Nanobody substitutions against a CENP-V/GFA domain protein

The target is a CENP-V/GFA domain-containing protein from leotiomyceta: MNAFSLQRLSVSPTVKRPSNPKQGPCENQYYSNINMFPPTPTGESSSHSGNCHCGAVRFSFTLSPPLHEYPTNTCNCSICTKSGYLLVYPFTKDFTIEKGEDVLKDYRFAKRTVRHQFCGECGSSCFIRPPQEGLEGFPPITAVNDFDVEKLILNKVDGRSWAPEYKV

The starting nanobody, numbered sequentially along its chain: QVQLVESGGGLVQPGGSLRLSCAASGSISSFIIVGWYRQAPGEQRESVASMLYDGSTKYADSVKGRFTISRDNAKNTVALQMNSLKPEDTAVYYCHAAGFISTFFDEYWGQGTQVTVSS

All structures and binding effects here are computed, not measured.

1. Problem. Do the nanobody's CDR3 substitutions Ile101 to Val, Phe105 to Arg and Asp106 to Gly weaken binding? Solution. Yes, predicted binding is far weaker, with no reliable pose. In the starting design, Phe105 rests against target Pro130, Pro131, Leu135 and Phe138, while Ile101 and Asp106 meet target Trp162. Charged arginine probably suits Phe105's nonpolar patch poorly, though any of the substitutions could contribute.

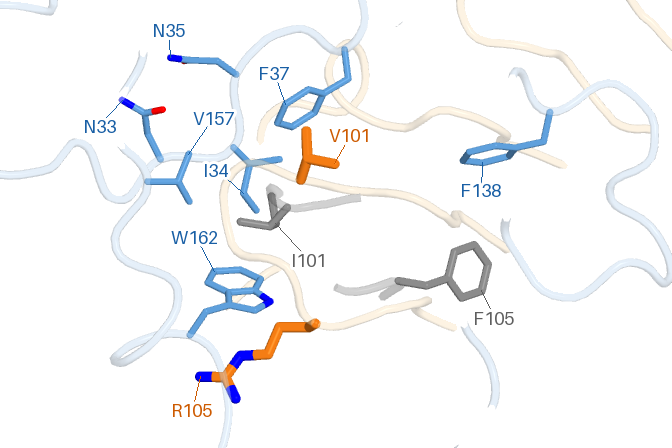
Phe105 to Arg and Ile101 to Val on the earlier pose near target Phe138 and Trp162, with old side chains gray, new ones orange and target residues blue. These views use one predicted model apiece and draw its polar contacts as dashes; the text counts only contacts that most of the models share.

2. Problem. How does a candidate with Tyr53 to Asp, Ile101 to Thr and Tyr108 to Pro compare with the incumbent? Solution. It probably underperforms, and its modelled placement is uncertain. CDR2's Tyr53 lies against target Pro38, Phe91 and Pro139, where a short, charged aspartate may fit badly. Threonine also reduces the nonpolar surface available to target Ile34 and Trp162.

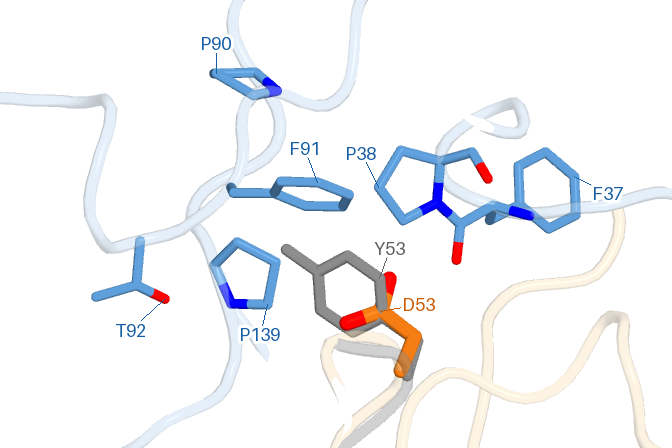
Tyr53 to Asp on the earlier pose, near target Pro38, Phe91 and Pro139.

3. Problem. Would Ile32 to Ala with Ile101 to Thr leave binding unaffected? Solution. No, binding is expected to drop, and no clear pose emerges. Alanine may be too short to replace CDR1's Ile32 against target Phe37 and Phe138. Thr101 appears in both this candidate and the previous one, but never alone.

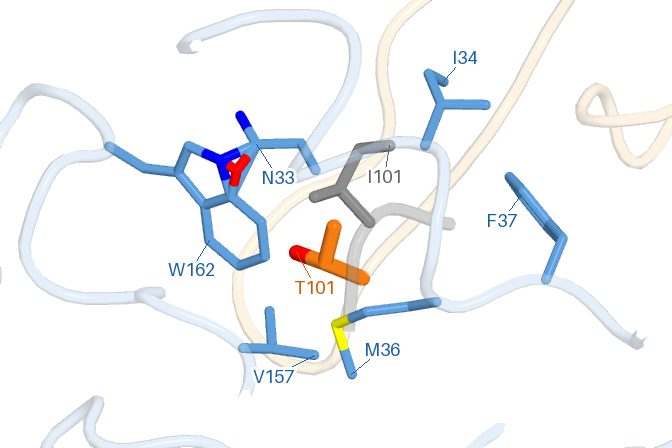
Ile101 to Thr near target Ile34 and Trp162.

4. Problem. Do Lys58 to Arg and Phe105 to Gly make a weaker binder? Solution. Yes, much weaker in the prediction, without a dependable pose. Lys58 only grazes target Glu136, and arginine preserves its charge. The likelier cause is removing the ring that covers target Pro130, Pro131, Leu135 and Phe138.

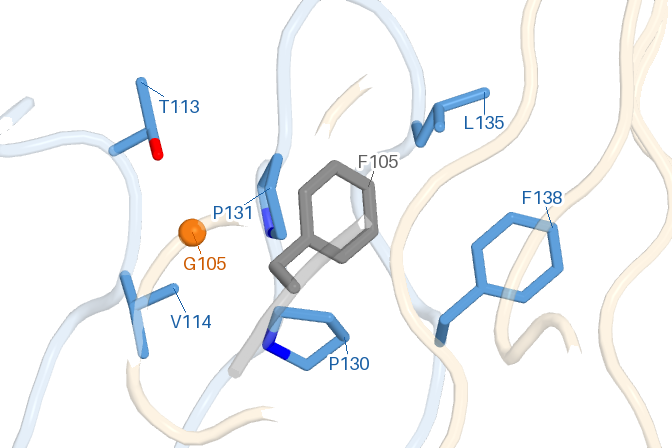
Phe105 to Gly near target Pro130, Pro131, Leu135 and Phe138.

5. Problem. How do Ser29 to Arg, Ser102 to Glu and Tyr108 to Asp fare against the incumbent? Solution. The candidate probably falls short, and cannot be placed confidently. Ser29 and Tyr108 hardly engage the target, whereas Ser102 touches target Cys75 and makes a backbone hydrogen bond with target Tyr89. Glutamate may be too large there.

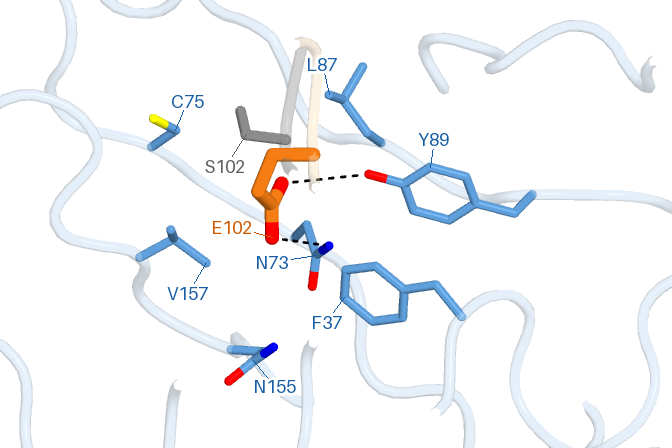
Ser102 to Glu near target Cys75 and Tyr89.

6. Problem. Is binding unaffected by Ile32 to Leu and Phe100 to Trp? Solution. No, predicted binding rises, and this candidate becomes the incumbent. As the pose shifts, Trp100 retains target Val114, Ile128, Arg129 and Pro130, exchanging Phe138 and Ile141 for Pro38 and Tyr89. Leu32 moves from target Phe37 and Phe138 to Phe91 and Leu135. The broader indole ring plausibly fills its site better, though leucine may share the credit.

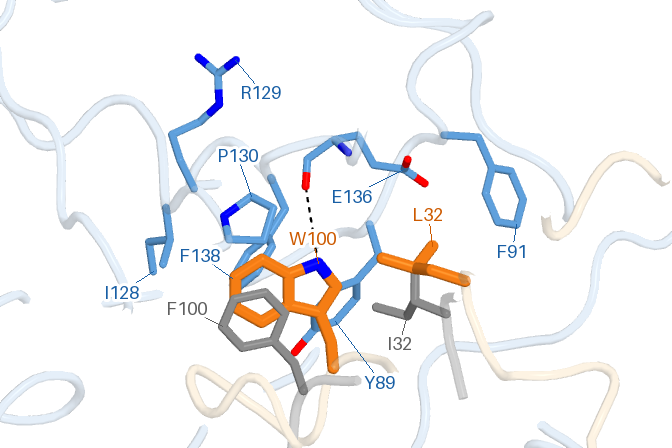
Phe100 to Trp and Ile32 to Leu near target Tyr89, Phe91, Ile128 and Pro130.

7. Problem. Do Trp100 to Glu and Thr103 to Ser weaken binding? Solution. Yes, the predicted loss is large, and the pose is unresolved. Glutamate replaces a well-packed ring with a charge. Serine lacks the methyl group that probably helps Thr103 fit among target Cys80, Tyr85, His116 and Ile128.

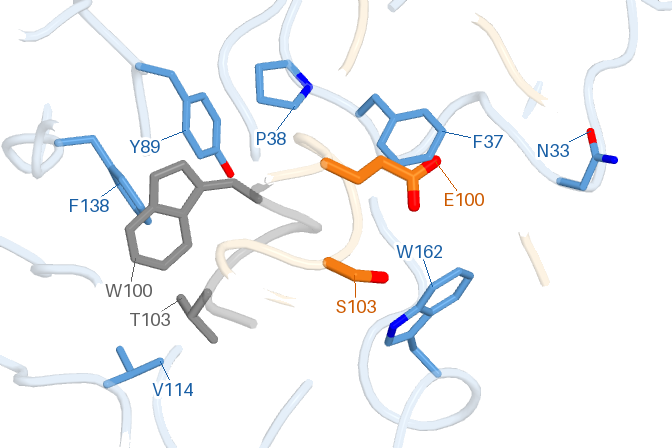
Trp100 to Glu and Thr103 to Ser on the earlier pose, with target Pro38, Tyr89 and Val114.

8. Problem. How does the pairing of Tyr53 to Leu and Ile101 to Leu compare? Solution. It probably matches the incumbent, which stays. Leu101 keeps isoleucine's contacts with target Met36, Phe37 and Trp162. Leu53 retains target Phe91 and adds Pro41, suggesting that position 53 needs no aromatic ring.

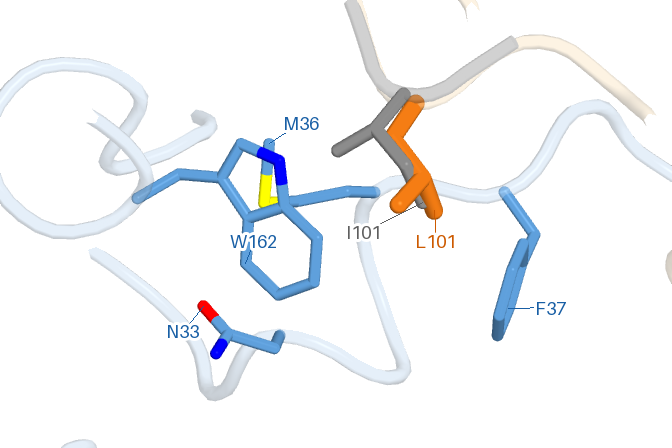
Ile101 to Leu near target Met36, Phe37 and Trp162.

9. Problem. Would Trp100 to Phe, Thr103 to Ile and Phe104 to Pro leave binding unchanged? Solution. No, computed binding falls sharply, leaving no trustworthy pose. Proline removes Phe104's ring from target Gly159, Trp162 and Ala163 and constrains the loop. Isoleucine may crowd threonine's site, and position 100 loses its larger ring.

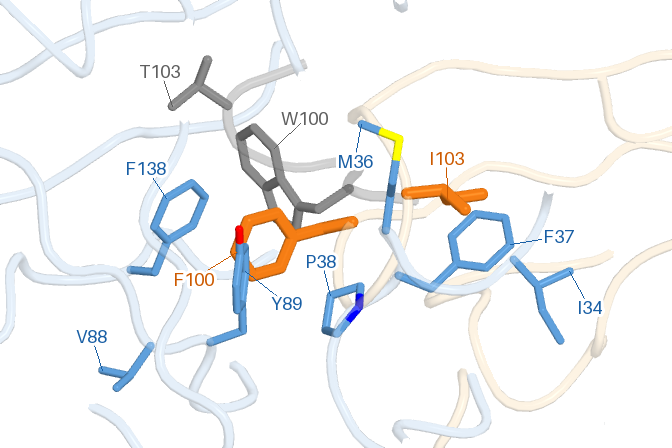
Trp100 to Phe and Thr103 to Ile on the earlier pose, with target Pro38, Tyr89 and Phe138.

10. Problem. Do Ser29 to Glu, Trp100 to Phe and Phe104 to Leu make a weaker binder? Solution. Yes, it is predicted to be weaker. In a shifted pose, Phe100 gains target Phe138 and Ile141 but loses Pro38, Tyr89, Ile128 and Arg129. Leu104 merely brushes target Ala163, and Glu29 finds no lasting partner. Reduced CDR3 packing is the likely explanation.

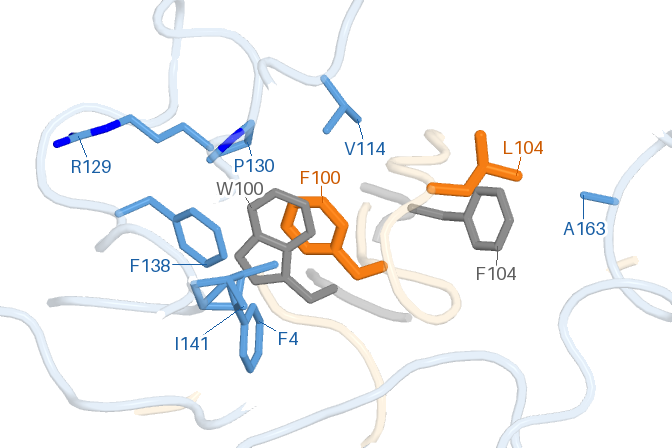
Trp100 to Phe and Phe104 to Leu near target Val114, Pro130, Phe138 and Ala163.

11. Problem. Where do Ser102 to Arg and Asp106 to Leu stand against the incumbent? Solution. Probably far behind, with no convincing pose. Long side chains of either charge have now accompanied losses at position 102, suggesting limited room beside target Cys75. Leucine also cannot reproduce Asp106's hydrogen bond to target Trp162.

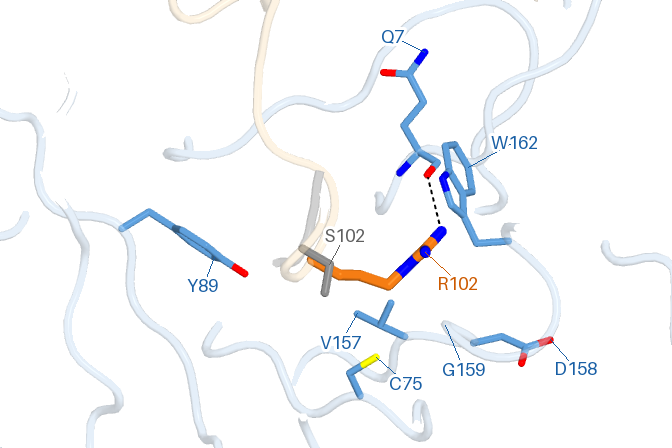
Ser102 to Arg near target Cys75, Tyr89 and Val157.

12. Problem. Is binding indifferent to Ser27 to Leu, Phe31 to Leu and Ile101 to Pro? Solution. No, it is expected to drop. The pose shifts, and positions 30, 31 and 101 all lose target Phe37. Pro101 keeps only target Trp162, which Leu27 now also reaches, apparently without making up the loss.

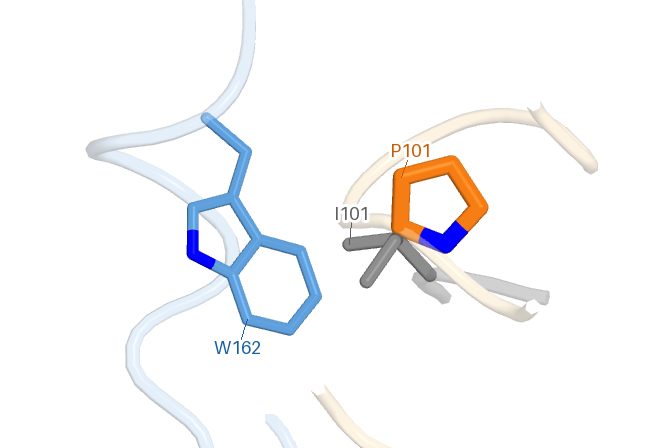
Ile101 to Pro beside target Trp162, with the old binder laid onto the new pose.

13. Problem. Do Phe104 to His and Phe105 to Gly weaken binding? Solution. Yes, greatly in the model, and no pose is secure. Histidine offers target Trp162 a smaller, more polar ring, while glycine leaves nothing to cover target Pro130, Pro131 and Leu135. Both changes probably cost nonpolar packing.

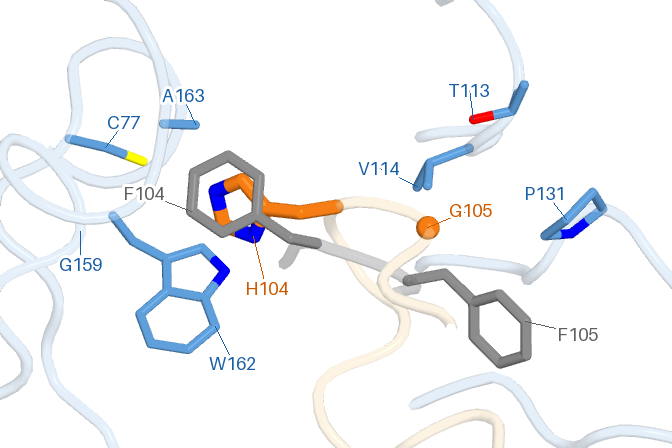
Phe104 to His and Phe105 to Gly on the earlier pose, near target Pro131, Trp162 and Ala163.

14. Problem. How do Leu32 to Gln and Ile101 to Glu compare with the incumbent? Solution. They probably match it, so it stays. Glu101 gives up target Met36 and Trp162 and only skims Phe37. In the shifted pose, Gln32 trades target Phe91 and Leu135 for Pro38 and Phe138, and Tyr53 hydrogen-bonds to the backbone of target Pro39. These gains may offset the losses, so neither substituted position seems strictly to require a hydrophobic residue.

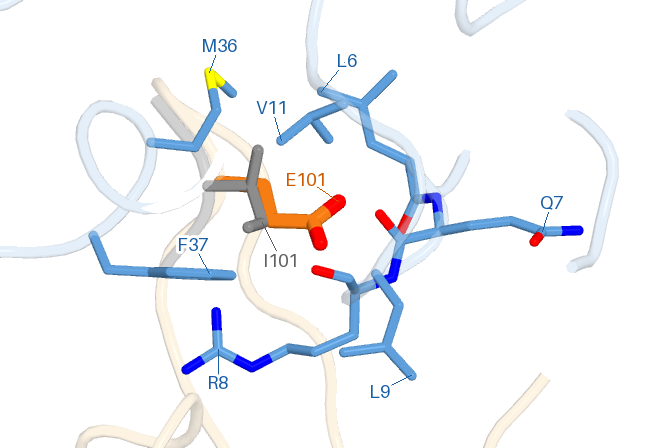
Ile101 to Glu near target Met36 and Phe37.

15. Problem. Would Asp54 to Glu and Trp100 to Ala leave binding unaffected? Solution. No, predicted binding drops steeply, and placement is unreliable. Asp54 has only marginal contact with target Lys93, and glutamate keeps its charge. Emptying tryptophan's site among target Tyr89, Val114, Ile128 and Pro130 is the more plausible cause.

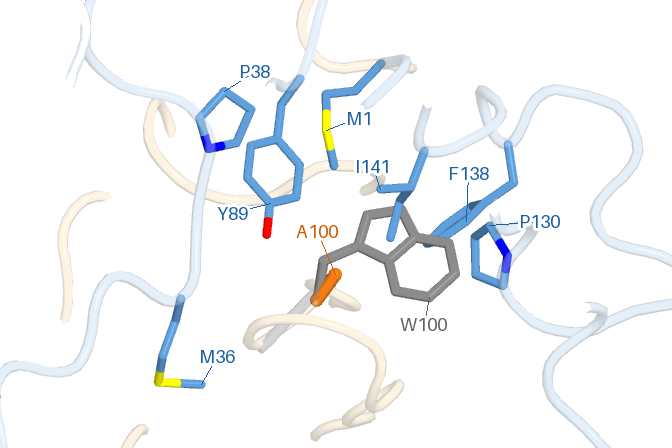
Trp100 to Ala near target Pro38, Tyr89 and Pro130.

16. Problem. Do Ser27 to Asn, Leu32 to Phe and Phe104 to Met make a weaker binder? Solution. Yes, modelled binding is weaker. The pose shifts, with Phe32 leaving target Phe91 and Leu135 for Glu136 and Gly137. Met104 keeps target Trp162 but loses Gly159 and Ala163, and Asn27 remains unengaged. Phenylalanine may be too bulky at 32, and methionine too narrow at 104.

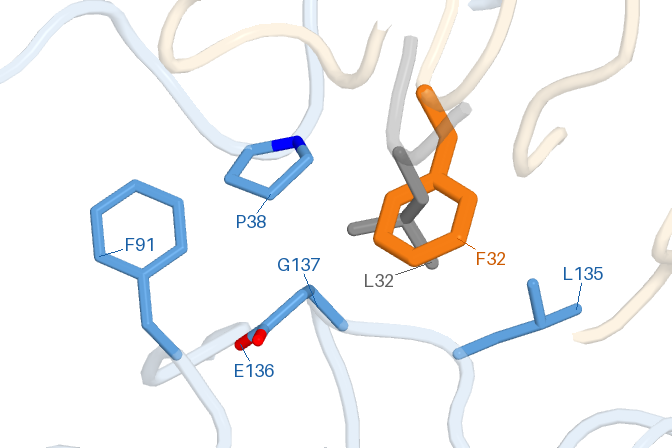
Leu32 to Phe near target Phe91, Leu135, Glu136 and Gly137.

17. Problem. How does a candidate with Ser30 to Arg and Tyr53 to Gln compare? Solution. It probably outperforms the incumbent, and replaces it. Arg30 and Gln53 keep their predecessors' partners, target Phe37 and Phe91 respectively, and Leu32 adds target Pro38. These contacts do not clearly explain the gain. Asp106 loses its hydrogen bond to target Trp162, so that bond appears dispensable.

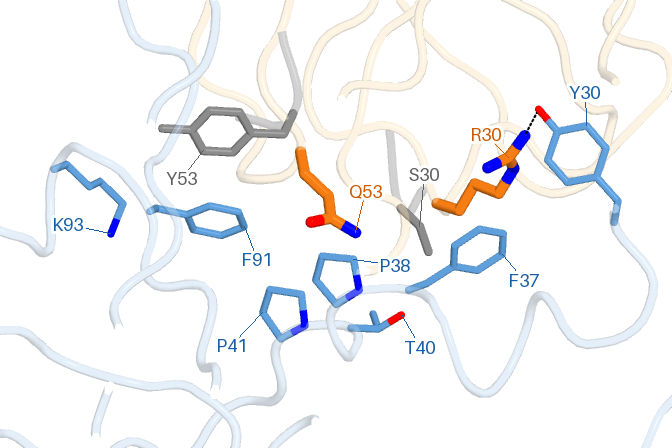
Tyr53 to Gln and Ser30 to Arg near target Phe37, Pro38 and Phe91.

18. Problem. Is binding unchanged by Ile33 to Glu, Ser56 to Tyr and Thr103 to Val? Solution. No, it is predicted to rise, and all three are carried forward. Val103 keeps threonine's contacts and adds target Leu87, plausibly because a similarly sized, nonpolar side chain suits this pocket. Tyr56 reaches target Lys93, where serine had no steady contact. Glu33 leaves target Phe138 and hydrogen-bonds to the backbone of target Glu136, despite their like charges. The individual contributions cannot be separated.

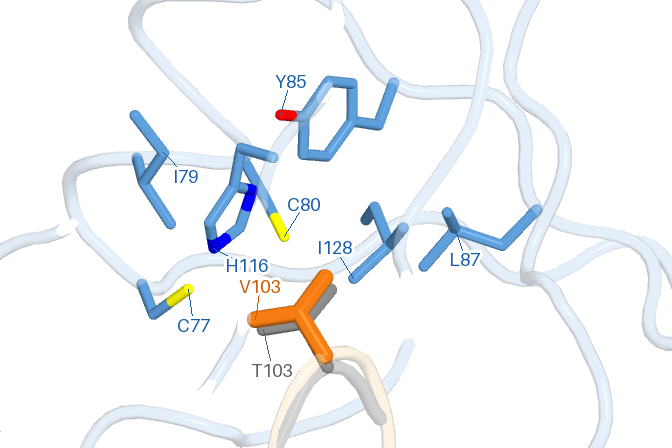
Thr103 to Val near target Cys80, Tyr85, Leu87, His116 and Ile128.

The best design combines candidates 6, 17 and 18, and is predicted to bind far better than the start, with a confident interface: QVQLVESGGGLVQPGGSLRLSCAASGSISRFLEVGWYRQAPGEQRESVASMLQDGYTKYADSVKGRFTISRDNAKNTVALQMNSLKPEDTAVYYCHAAGWISVFFDEYWGQGTQVTVSS

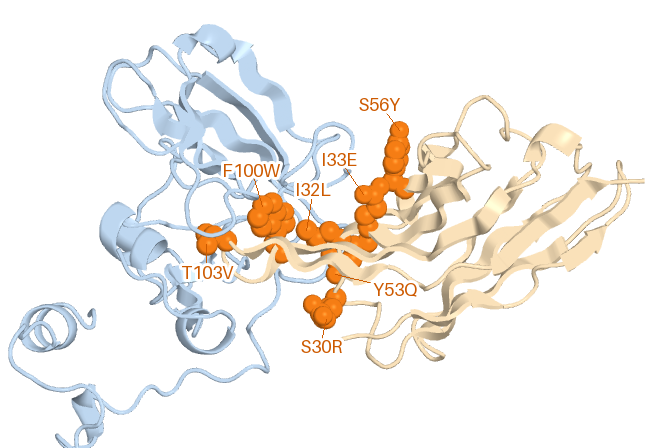
The final complex, with the target pale blue, the binder pale orange and side chains differing from the start as orange spheres.

The predictions favor a largely nonpolar CDR3. It carries tryptophan at 100 against target Tyr89, Val114, Ile128 and Pro130, a small serine at 102 beside target Cys75, and valine at 103 against target Tyr85 and Leu87. Phenylalanine is favored at 104 against target Trp162 and at 105 against target Pro130, Pro131 and Leu135. Position 101 is more tolerant, with isoleucine or leucine covering target Met36 and Phe37.

Around this core, the predictions favor a medium-sized side chain at 32 and accept polar residues at 30, 33 and 53. In the final model, binder Asp54 and Lys58 form salt bridges with target Lys93 and Glu136, and binder Tyr56 lies against that lysine. The changes to avoid, judging from candidates that each carry several substitutions, are shrinking or charging position 100, lengthening 102, and replacing the phenylalanines at 104 and 105.